Design review of a minibinder against a bacterial NTP pyrophosphohydrolase

A tryptophan in a loop is the landmark of this site on a bacterial NTP pyrophosphohydrolase, with tyrosines and methionines on the strands nearby. The starting design, a 74-residue minibinder, laid its first helix across them and reached a neighboring patch with a loop. All structures and outcomes here reflect a computational view of the interface, not laboratory results.

Target sequence: MRQLIQQAVLHSLPSNDDFTLNPHLSKKTPLVPAAVLLPLVEYADEYRIILTQRTAHLHNHPGQICFPGGRVDVDDRNVTETALRETMEEIGLSRPFIDIIGTLDTYETGTGFLITPVVGFVKTGFHLKLDSFEVAEVFEVPLSFILDERNHQREIMHYRGQAHFYHVFYYQNRMIWGATAGILVNFYQRLQQAKAQENLFTVHNSSY

Starting binder sequence: MSDEEYMAFYAYLLLWSILLFGKKPENDIDIEVERDGNKYILYINFDGKKYRLTMIFDKGSIYPEPVSLEEVKR

A model of the two together, with the target as the first chain:
Amino acid sequence: MRQLIQQAVLHSLPSNDDFTLNPHLSKKTPLVPAAVLLPLVEYADEYRIILTQRTAHLHNHPGQICFPGGRVDVDDRNVTETALRETMEEIGLSRPFIDIIGTLDTYETGTGFLITPVVGFVKTGFHLKLDSFEVAEVFEVPLSFILDERNHQREIMHYRGQAHFYHVFYYQNRMIWGATAGILVNFYQRLQQAKAQENLFTVHNSSY
Amino acid sequence: MSDEEYMAFYAYLLLWSILLFGKKPENDIDIEVERDGNKYILYINFDGKKYRLTMIFDKGSIYPEPVSLEEVKR
């Protein structure tokens, strides 16, 4: 699995964003650069993805589920530094626990952000310190849940006579949607491509 | 314009999770969006009731946050 994930990060694919699902939306320019960390915790027998629940300022409303991340700051050297800085600020996950392996294709949001997903392995034994103003909760989703296509939902909303499509995952009592869900689907697609390429090499080597 | 449509879509999903308790609405939700800087004010007609939803982009955030949801009585 570790080698498969590393291989998935090496090869670019055409990827989803808010405009792929909804091509009628108008793009905004200039885009605001942003980065998120896709943090894969390495357990003995599985990988899990760390996600955040943002602090709700509305009574009895849960905040949106997001990767750790934010806008690129003027002092950030690159998108990896943005992802690591925001992760430390939001959830206190320190850099020595994180092994950065690369990036996925950018995700353009309908609200004018250009998000670079930064993929990293996270060693177990980390300690979190949440910024409770921004993050209410941290939880983990098994990578196996994301890899199971039966958990991938594509929903339709009609607004002013137009169909609007979105990706969603229902994990336990949580609704993962928007850019977070779209990035997870893109990661799934990269993993499936890497798996297909590995199977081709295995078949050729075995048969010949 | 696309940000107003996206915020209407965002509000639809929030209302689905908050008001409908996971039941998908059968009909279109009538939403009008006003923008004032980093603030979005959504006027929603749903199930014979009117709501005002206020959402903001916090400094440095790439995710809008709902900060108030009020039933508008007339």

Trial 1 made L14I/I31R/E32N. On the binder, helical Leu14 had no steady contact, while in the first strand Ile31 grazed target Tyr159 and Glu32 formed a salt bridge with target Arg160. Checked in silico, this looked like a large downgrade. The variant could not be placed reliably on the target, so no contacts explained the loss.

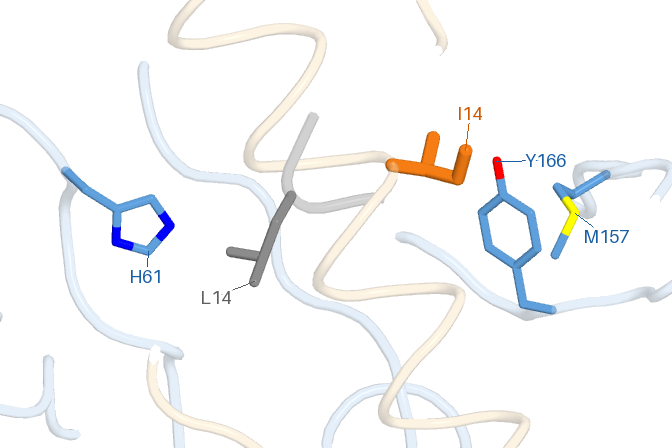
L14I laid onto the earlier pose near target His61, Met157 and Tyr166, with the old side chain gray, the new one orange and target residues blue. The close-ups each come from a single predicted structure, whose polar contacts are dashed; only those that persist from model to model count as bonds in the text.

Trial 2 made E5W/L13V/D28H. Binder Glu5 had rested against target Leu25 and Tyr159, Leu13 against target Tyr166 and Trp177, and Asp28 against target His158. The variant was predicted to be about as able to bind as the start, which remained the working design. The new Trp5 added target Asn22 and a hydrogen bond to His164, but binder Phe9 lost that histidine and Val13 traded target Tyr166 for Met175. Gains and losses may have cancelled.

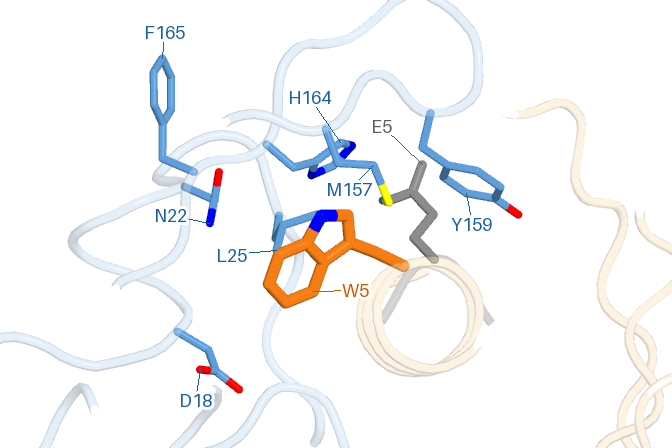
E5W among target Asn22, Leu25, Tyr159 and His164.

Trial 3 made L13F/L14I/K24E, changing both helix leucines and the loop lysine that paired with target Glu155. Judged against the working design, its modelled hold was neither firmer nor looser. Binder Phe13 added target Val168 and Met175, and Ile14 reached target His61, while Glu24 put a like charge beside target Glu155. Better packing perhaps offset that repulsion.

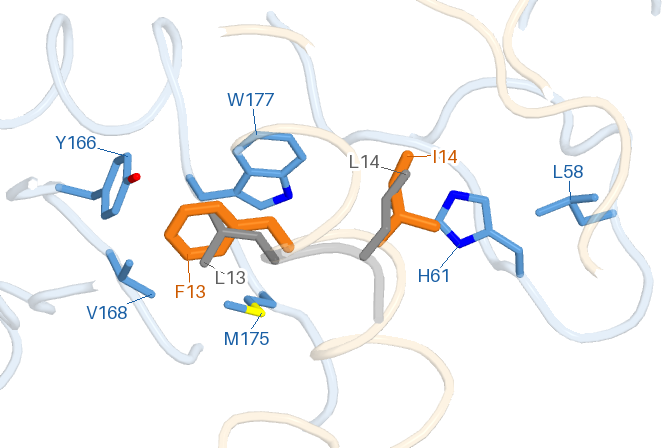
L13F/L14I with target His61, Tyr166, Val168, Met175 and Trp177.

Trial 4 made L13Y/S61D/V67Y. Binder Leu13 lay on target Tyr166 and Trp177, Ser61 made a backbone hydrogen bond to target Arg71, and Val67 brushed target His57 and Leu58. The computed binding verdict was unfavorable. No dependable pose emerged, leaving the cause open.

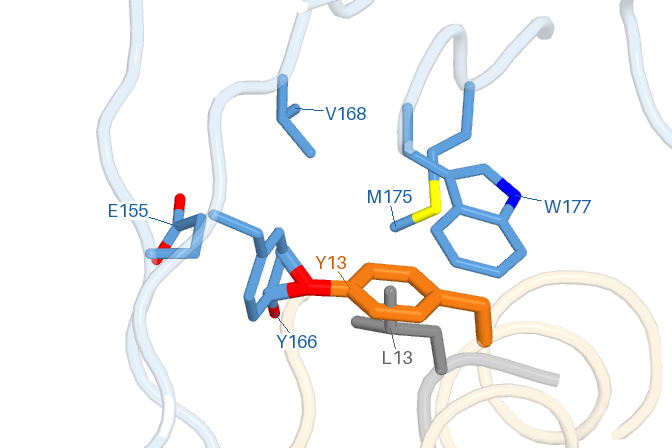
L13Y near target Glu155, Tyr166, Met175 and Trp177.

Trial 5 made D3W/Y12W/L13F, all in the first helix. Binder Asp3 had paired with target Lys28, Tyr12 had touched target Met157, and Leu13 had met target Tyr166 and Trp177. Carrying these substitutions, the binder was essentially unchanged in predicted binding. Its Trp12 added target Tyr166 and its Phe13 added target Met175, but Trp3 found no steady partner. Extra aromatic bulk seemed to fit without a net benefit.

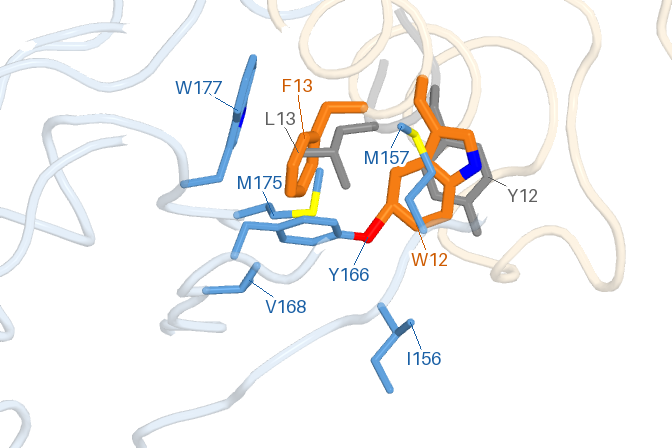
Y12W/L13F with target Met157, Tyr166, Met175 and Trp177.

Trial 6 made P66S alone, in the binder's fourth strand, where the proline leaned on target Leu58. The interface was expected to become neither stronger nor weaker. The serine only skimmed target His57, and contacts shifted elsewhere, including a new salt bridge from binder Glu4 to target Arg160. The proline's contact therefore appeared dispensable.

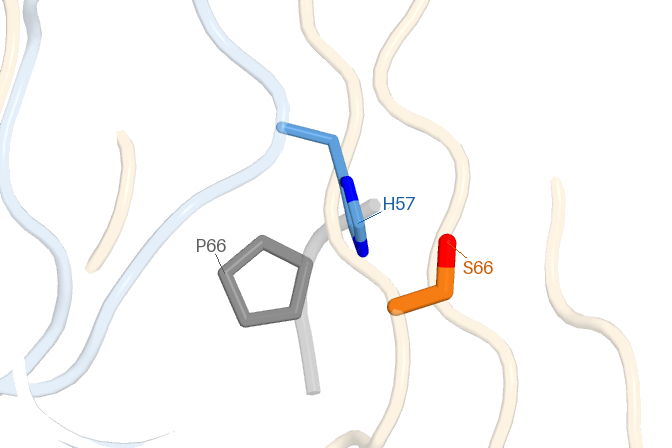
P66S beside target His57, with the old binder laid onto the new pose.

Trial 7 made Y10F in the helix, where binder Tyr10 hydrogen-bonded to target Gln64 and lay against Trp177. In silico, it looked like a wash. The phenylalanine gave up both partners and met target Met157 instead, suggesting that a nonpolar contact could stand in for them.

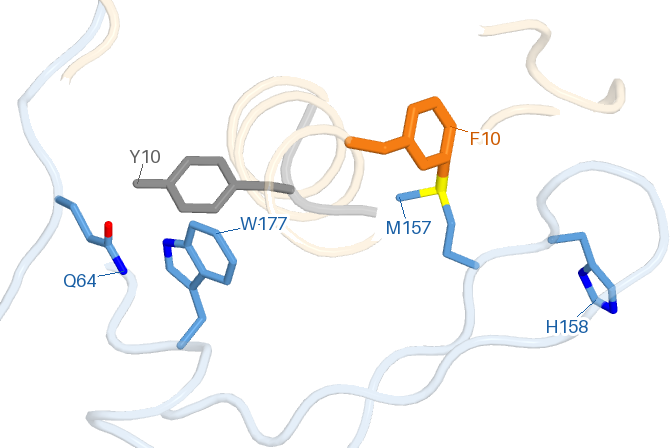
Y10F with target Gln64, Met157, His158 and Trp177.

Trial 8 made G60S, at a binder loop glycine that lightly touched target Gly70 and Arg71. The variant was predicted to be far better able to bind, and it became the working design. The serine itself merely grazed Arg71, so its own contacts did not explain the gain. Elsewhere, binder Met1 gained a backbone hydrogen bond with target His24, and Leu13 reached target Met157. Serine allows fewer backbone conformations than glycine and may have steadied the loop.

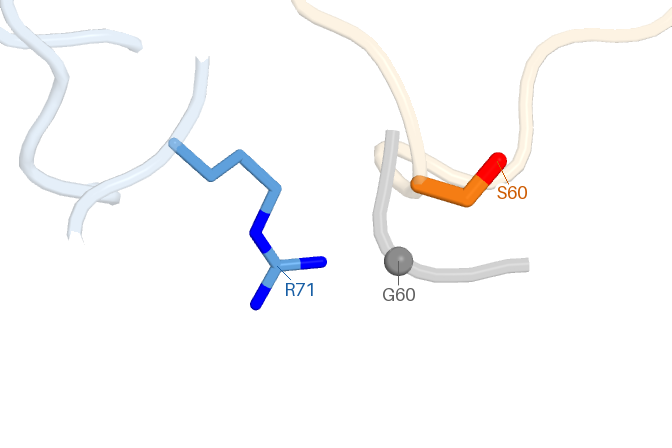
G60S beside target Arg71, with the old binder laid onto the new pose.

Trial 9 made D28E/F57N/K59G in the binder's loops. Asp28 now only brushed target His158, and Phe57 covered target Thr111 and Phe113. Binder Lys59 also lay on Phe113 and hydrogen-bonded to target Arg71 and Thr111. Against the working design, the modelled hold was much looser. Glu28 settled onto target His158, but Asn57 made only glancing contacts and Gly59 kept just the backbone bond to target Arg71. Uncovering target Phe113 was a likely cost.

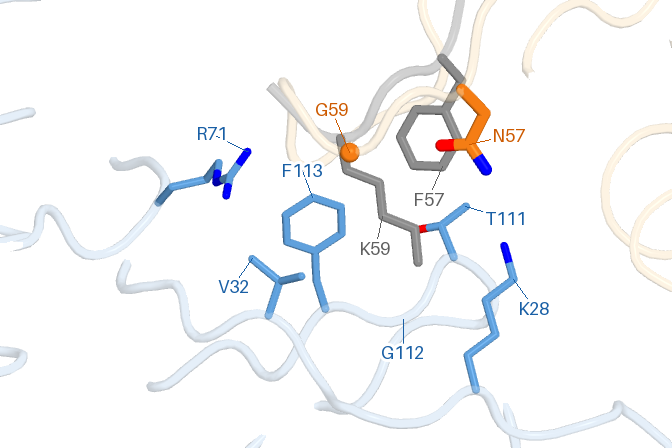
F57N/K59G with target Lys28, Arg71, Thr111 and Phe113.

Trial 10 made L13M/K24L/Y63K. Binder Leu13 had touched target Met157, Tyr166 and Trp177, Lys24 had paired with target Glu155, and the loop's Tyr63 had lain against target Arg54, Gln64 and Cys66. The predicted binding verdict was strongly unfavorable. Without a trustworthy pose the reason was uncertain, although a lysine near target Arg54 could have replaced aromatic packing with repulsion.

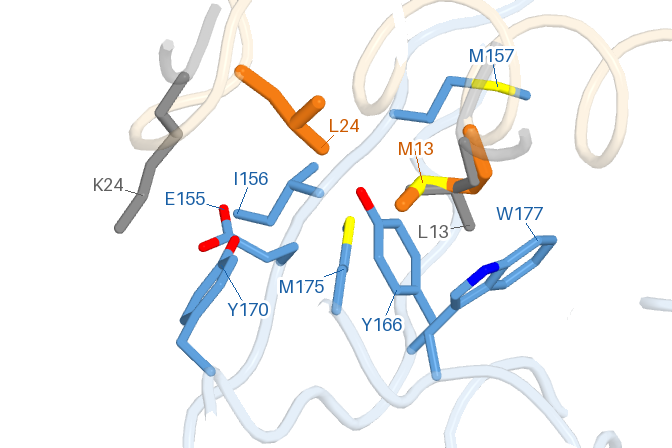
L13M/K24L near target Glu155, Met157, Tyr166 and Trp177.

Trial 11 made F57N alone, replacing the binder ring that covered target Thr111 and Phe113. With it, the binder was impaired in computed binding relative to the working design. The asparagine kept Thr111 but lost Phe113, and binder Met1 let go of target His24. A small polar amide was probably a poor partner for the target's aromatic ring, which could also account for part of the larger loss in trial 9.

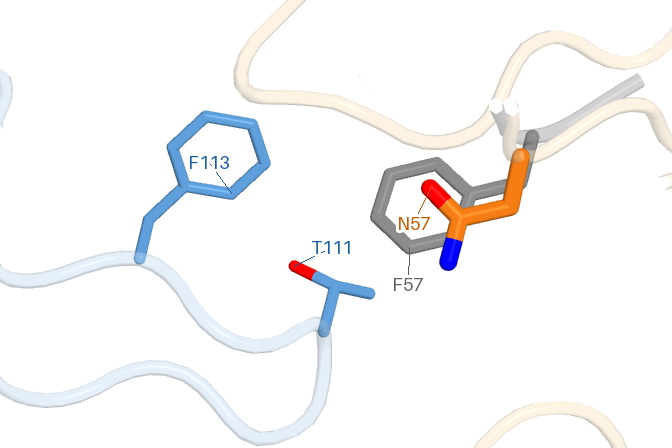
F57N with target Thr111 and Phe113.

Trial 12 made D3E/W16R/I18A along the helix. Binder Asp3 had paired with target Lys28, Trp16 had rested on target Met175, and Ile18 on target His61 and Pro62. The interface was expected to become stronger, and all three substitutions joined G60S in the working design. Arg16 kept target Met175 while adding a salt bridge to Glu155 and hydrogen bonds to Tyr166 and Tyr170. Binder Glu3 and Ala18 made less contact than their predecessors. Arginine, with its nonpolar stem and charged tip, seemed well matched to this patch, though it was never tested alone.

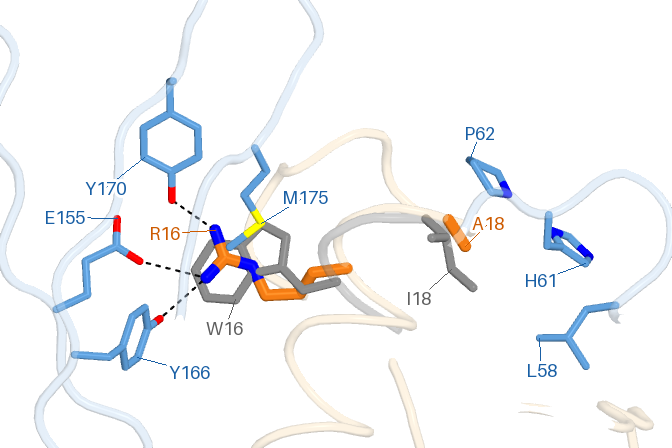
W16R/I18A with target His61, Glu155, Tyr166, Tyr170 and Met175.

Trial 13 made L19M/D28E/S61N. Binder Leu19 had grazed target His61, Asp28 had no steady partner by now, and Ser61 had skimmed target Arg54 and Phe113. Checked computationally, this looked like an upgrade, and it became the working design. Met19 sat against target His61 and Glu28 against target His158, while Asn61 stayed peripheral. Binder Leu14 and Ser17 also engaged target Trp177, and Tyr12 reached target Tyr166. The longer side chains may have helped seat the helix, but the credit belonged to the set.

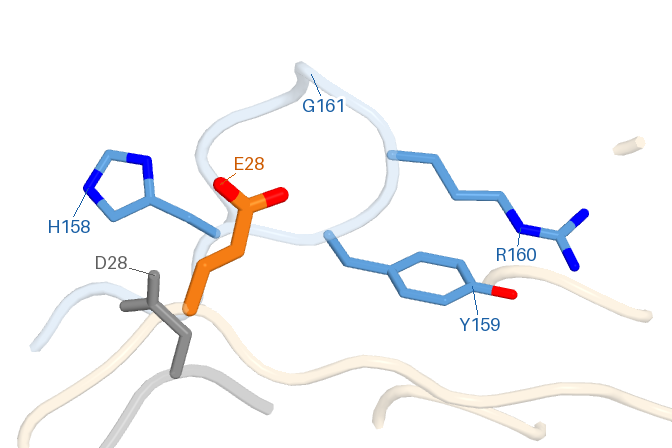
D28E near target His158, Tyr159 and Arg160, with the old binder laid onto the new pose.

Trial 14 made E28W, at the binder glutamate lying against target His158. This was predicted to leave the binder less able to bind. The tryptophan found no steady contact, binder Tyr12 lost target Tyr166, and Ser17 lost target Trp177. Glutamate's reach and polarity probably suited the histidine better than a bulky ring did.

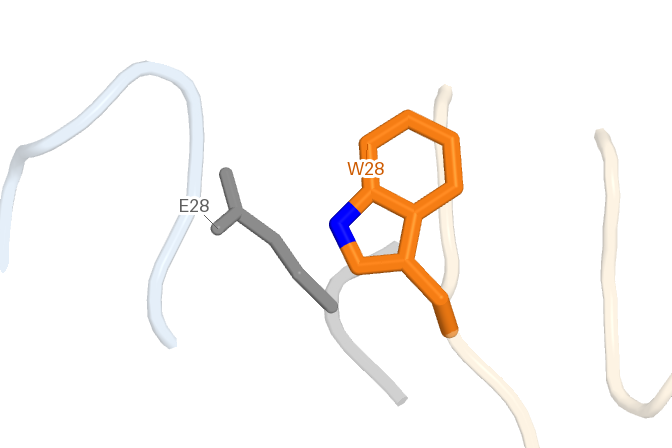
E28W with the old binder laid onto the new pose and no target residue close enough to draw.

Trial 15 made E5R/E28D/S60G. Binder Glu5 had touched target Leu25 and His164, Glu28 had met target His158, and Ser60 had brushed target Arg71. Compared with the working design, the modelled hold was looser. Arg5 turned to target Tyr159 and bonded to its backbone, Asp28 fell short of target His158, and Gly60 still grazed target Arg71. The helix contacts lost in trial 14 disappeared again, hinting that they depended on Glu28, although the other substitutions may also have contributed.

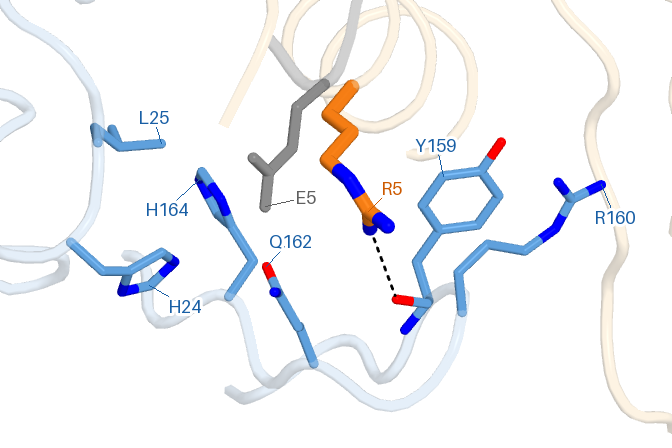
E5R among target Leu25, Tyr159, Arg160 and His164.

Trial 16 made A8I/I31K/E32F. Binder Ala8 and Ile31 both lay against target Tyr159, Ile31 adding a backbone hydrogen bond, while Glu32 only just reached target Arg160. The computed verdict on binding was heavily unfavorable. No reliable placement was found, so crowding around target Tyr159 was only a possible explanation. The large loss in trial 1 had also involved binder positions 31 and 32.

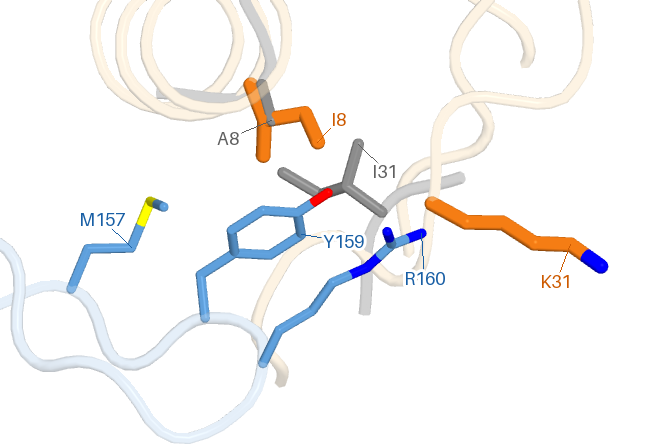
A8I/I31K laid onto the earlier pose near target Met157, Tyr159 and Arg160.

Trial 17 made L13Y/K24F/Y63E. Binder Leu13 had rested on target Tyr166 and Trp177, Lys24 had paired with target Glu155, and Tyr63 had covered target Gln64 and Cys66. Carrying these, the binder was greatly impaired in predicted binding. Tyr13 made broader contact and hydrogen-bonded to target Tyr166, but Phe24 had no steady partner, Glu63 lost target Cys66, and binder Tyr10 lost target Gln64. Since trial 3 had tolerated an aromatic residue at 13 and the loss of Lys24, suspicion fell mainly on removing Tyr63.

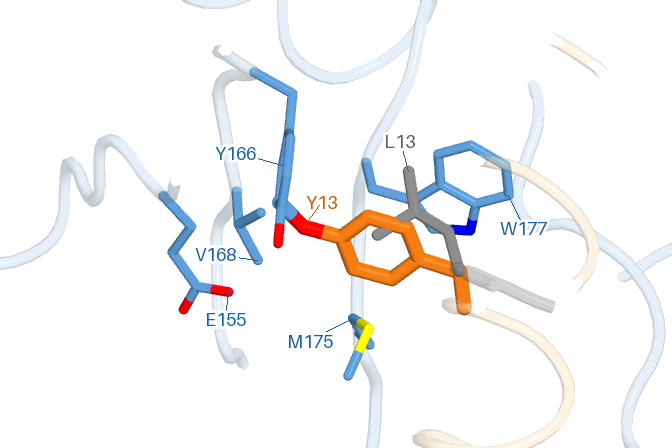
L13Y with target Tyr166, Val168, Met175 and Trp177.

The best design overall came from trial 13 and carried D3E/W16R/I18A/L19M/D28E/G60S/S61N. It was predicted to bind far better than the start, and its interface was modelled with confidence.

Final binder sequence: MSEEEYMAFYAYLLLRSAMLFGKKPENEIDIEVERDGNKYILYINFDGKKYRLTMIFDKSNIYPEPVSLEEVKR

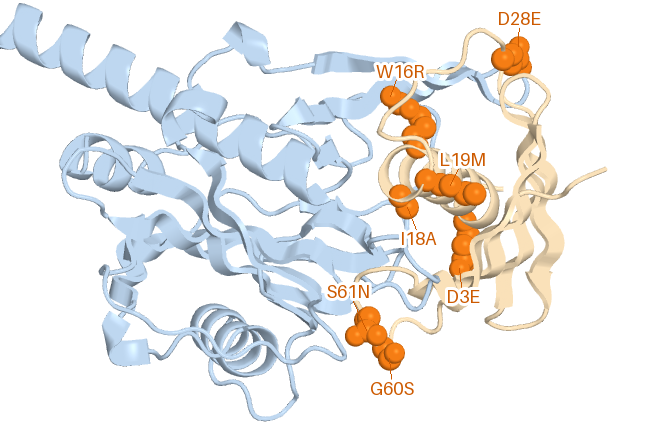
The final complex, with the target pale blue, the binder pale orange and side chains that differ from the start as orange spheres.

The predictions favored a helix that laid nonpolar and aromatic side chains, here Phe9, Tyr10, Tyr12, Leu13 and Leu14, across target Met157, Tyr166 and Trp177. Enlarging them brought no net gain. Around that core, the preferred combinations placed arginine at binder position 16 toward target Glu155, Tyr166 and Tyr170, alanine at 18 and methionine at 19 beside target His61, and glutamate at 28 against target His158.

In the binder loop facing target Phe113, the predictions favored serine over glycine at 60 and phenylalanine over asparagine at 57, each shown by a single substitution. Binder Ile62, never varied, sat among target Ala34, Phe113 and Ile115, and Tyr63 covered target Gln64 and Cys66. The predictions argued against tryptophan at binder position 28. Less certainly, because these substitutions came in groups, they also argued against tyrosine at 13, a charge at 63, and replacing Ile31 and Glu32 beside target Tyr159 and Arg160.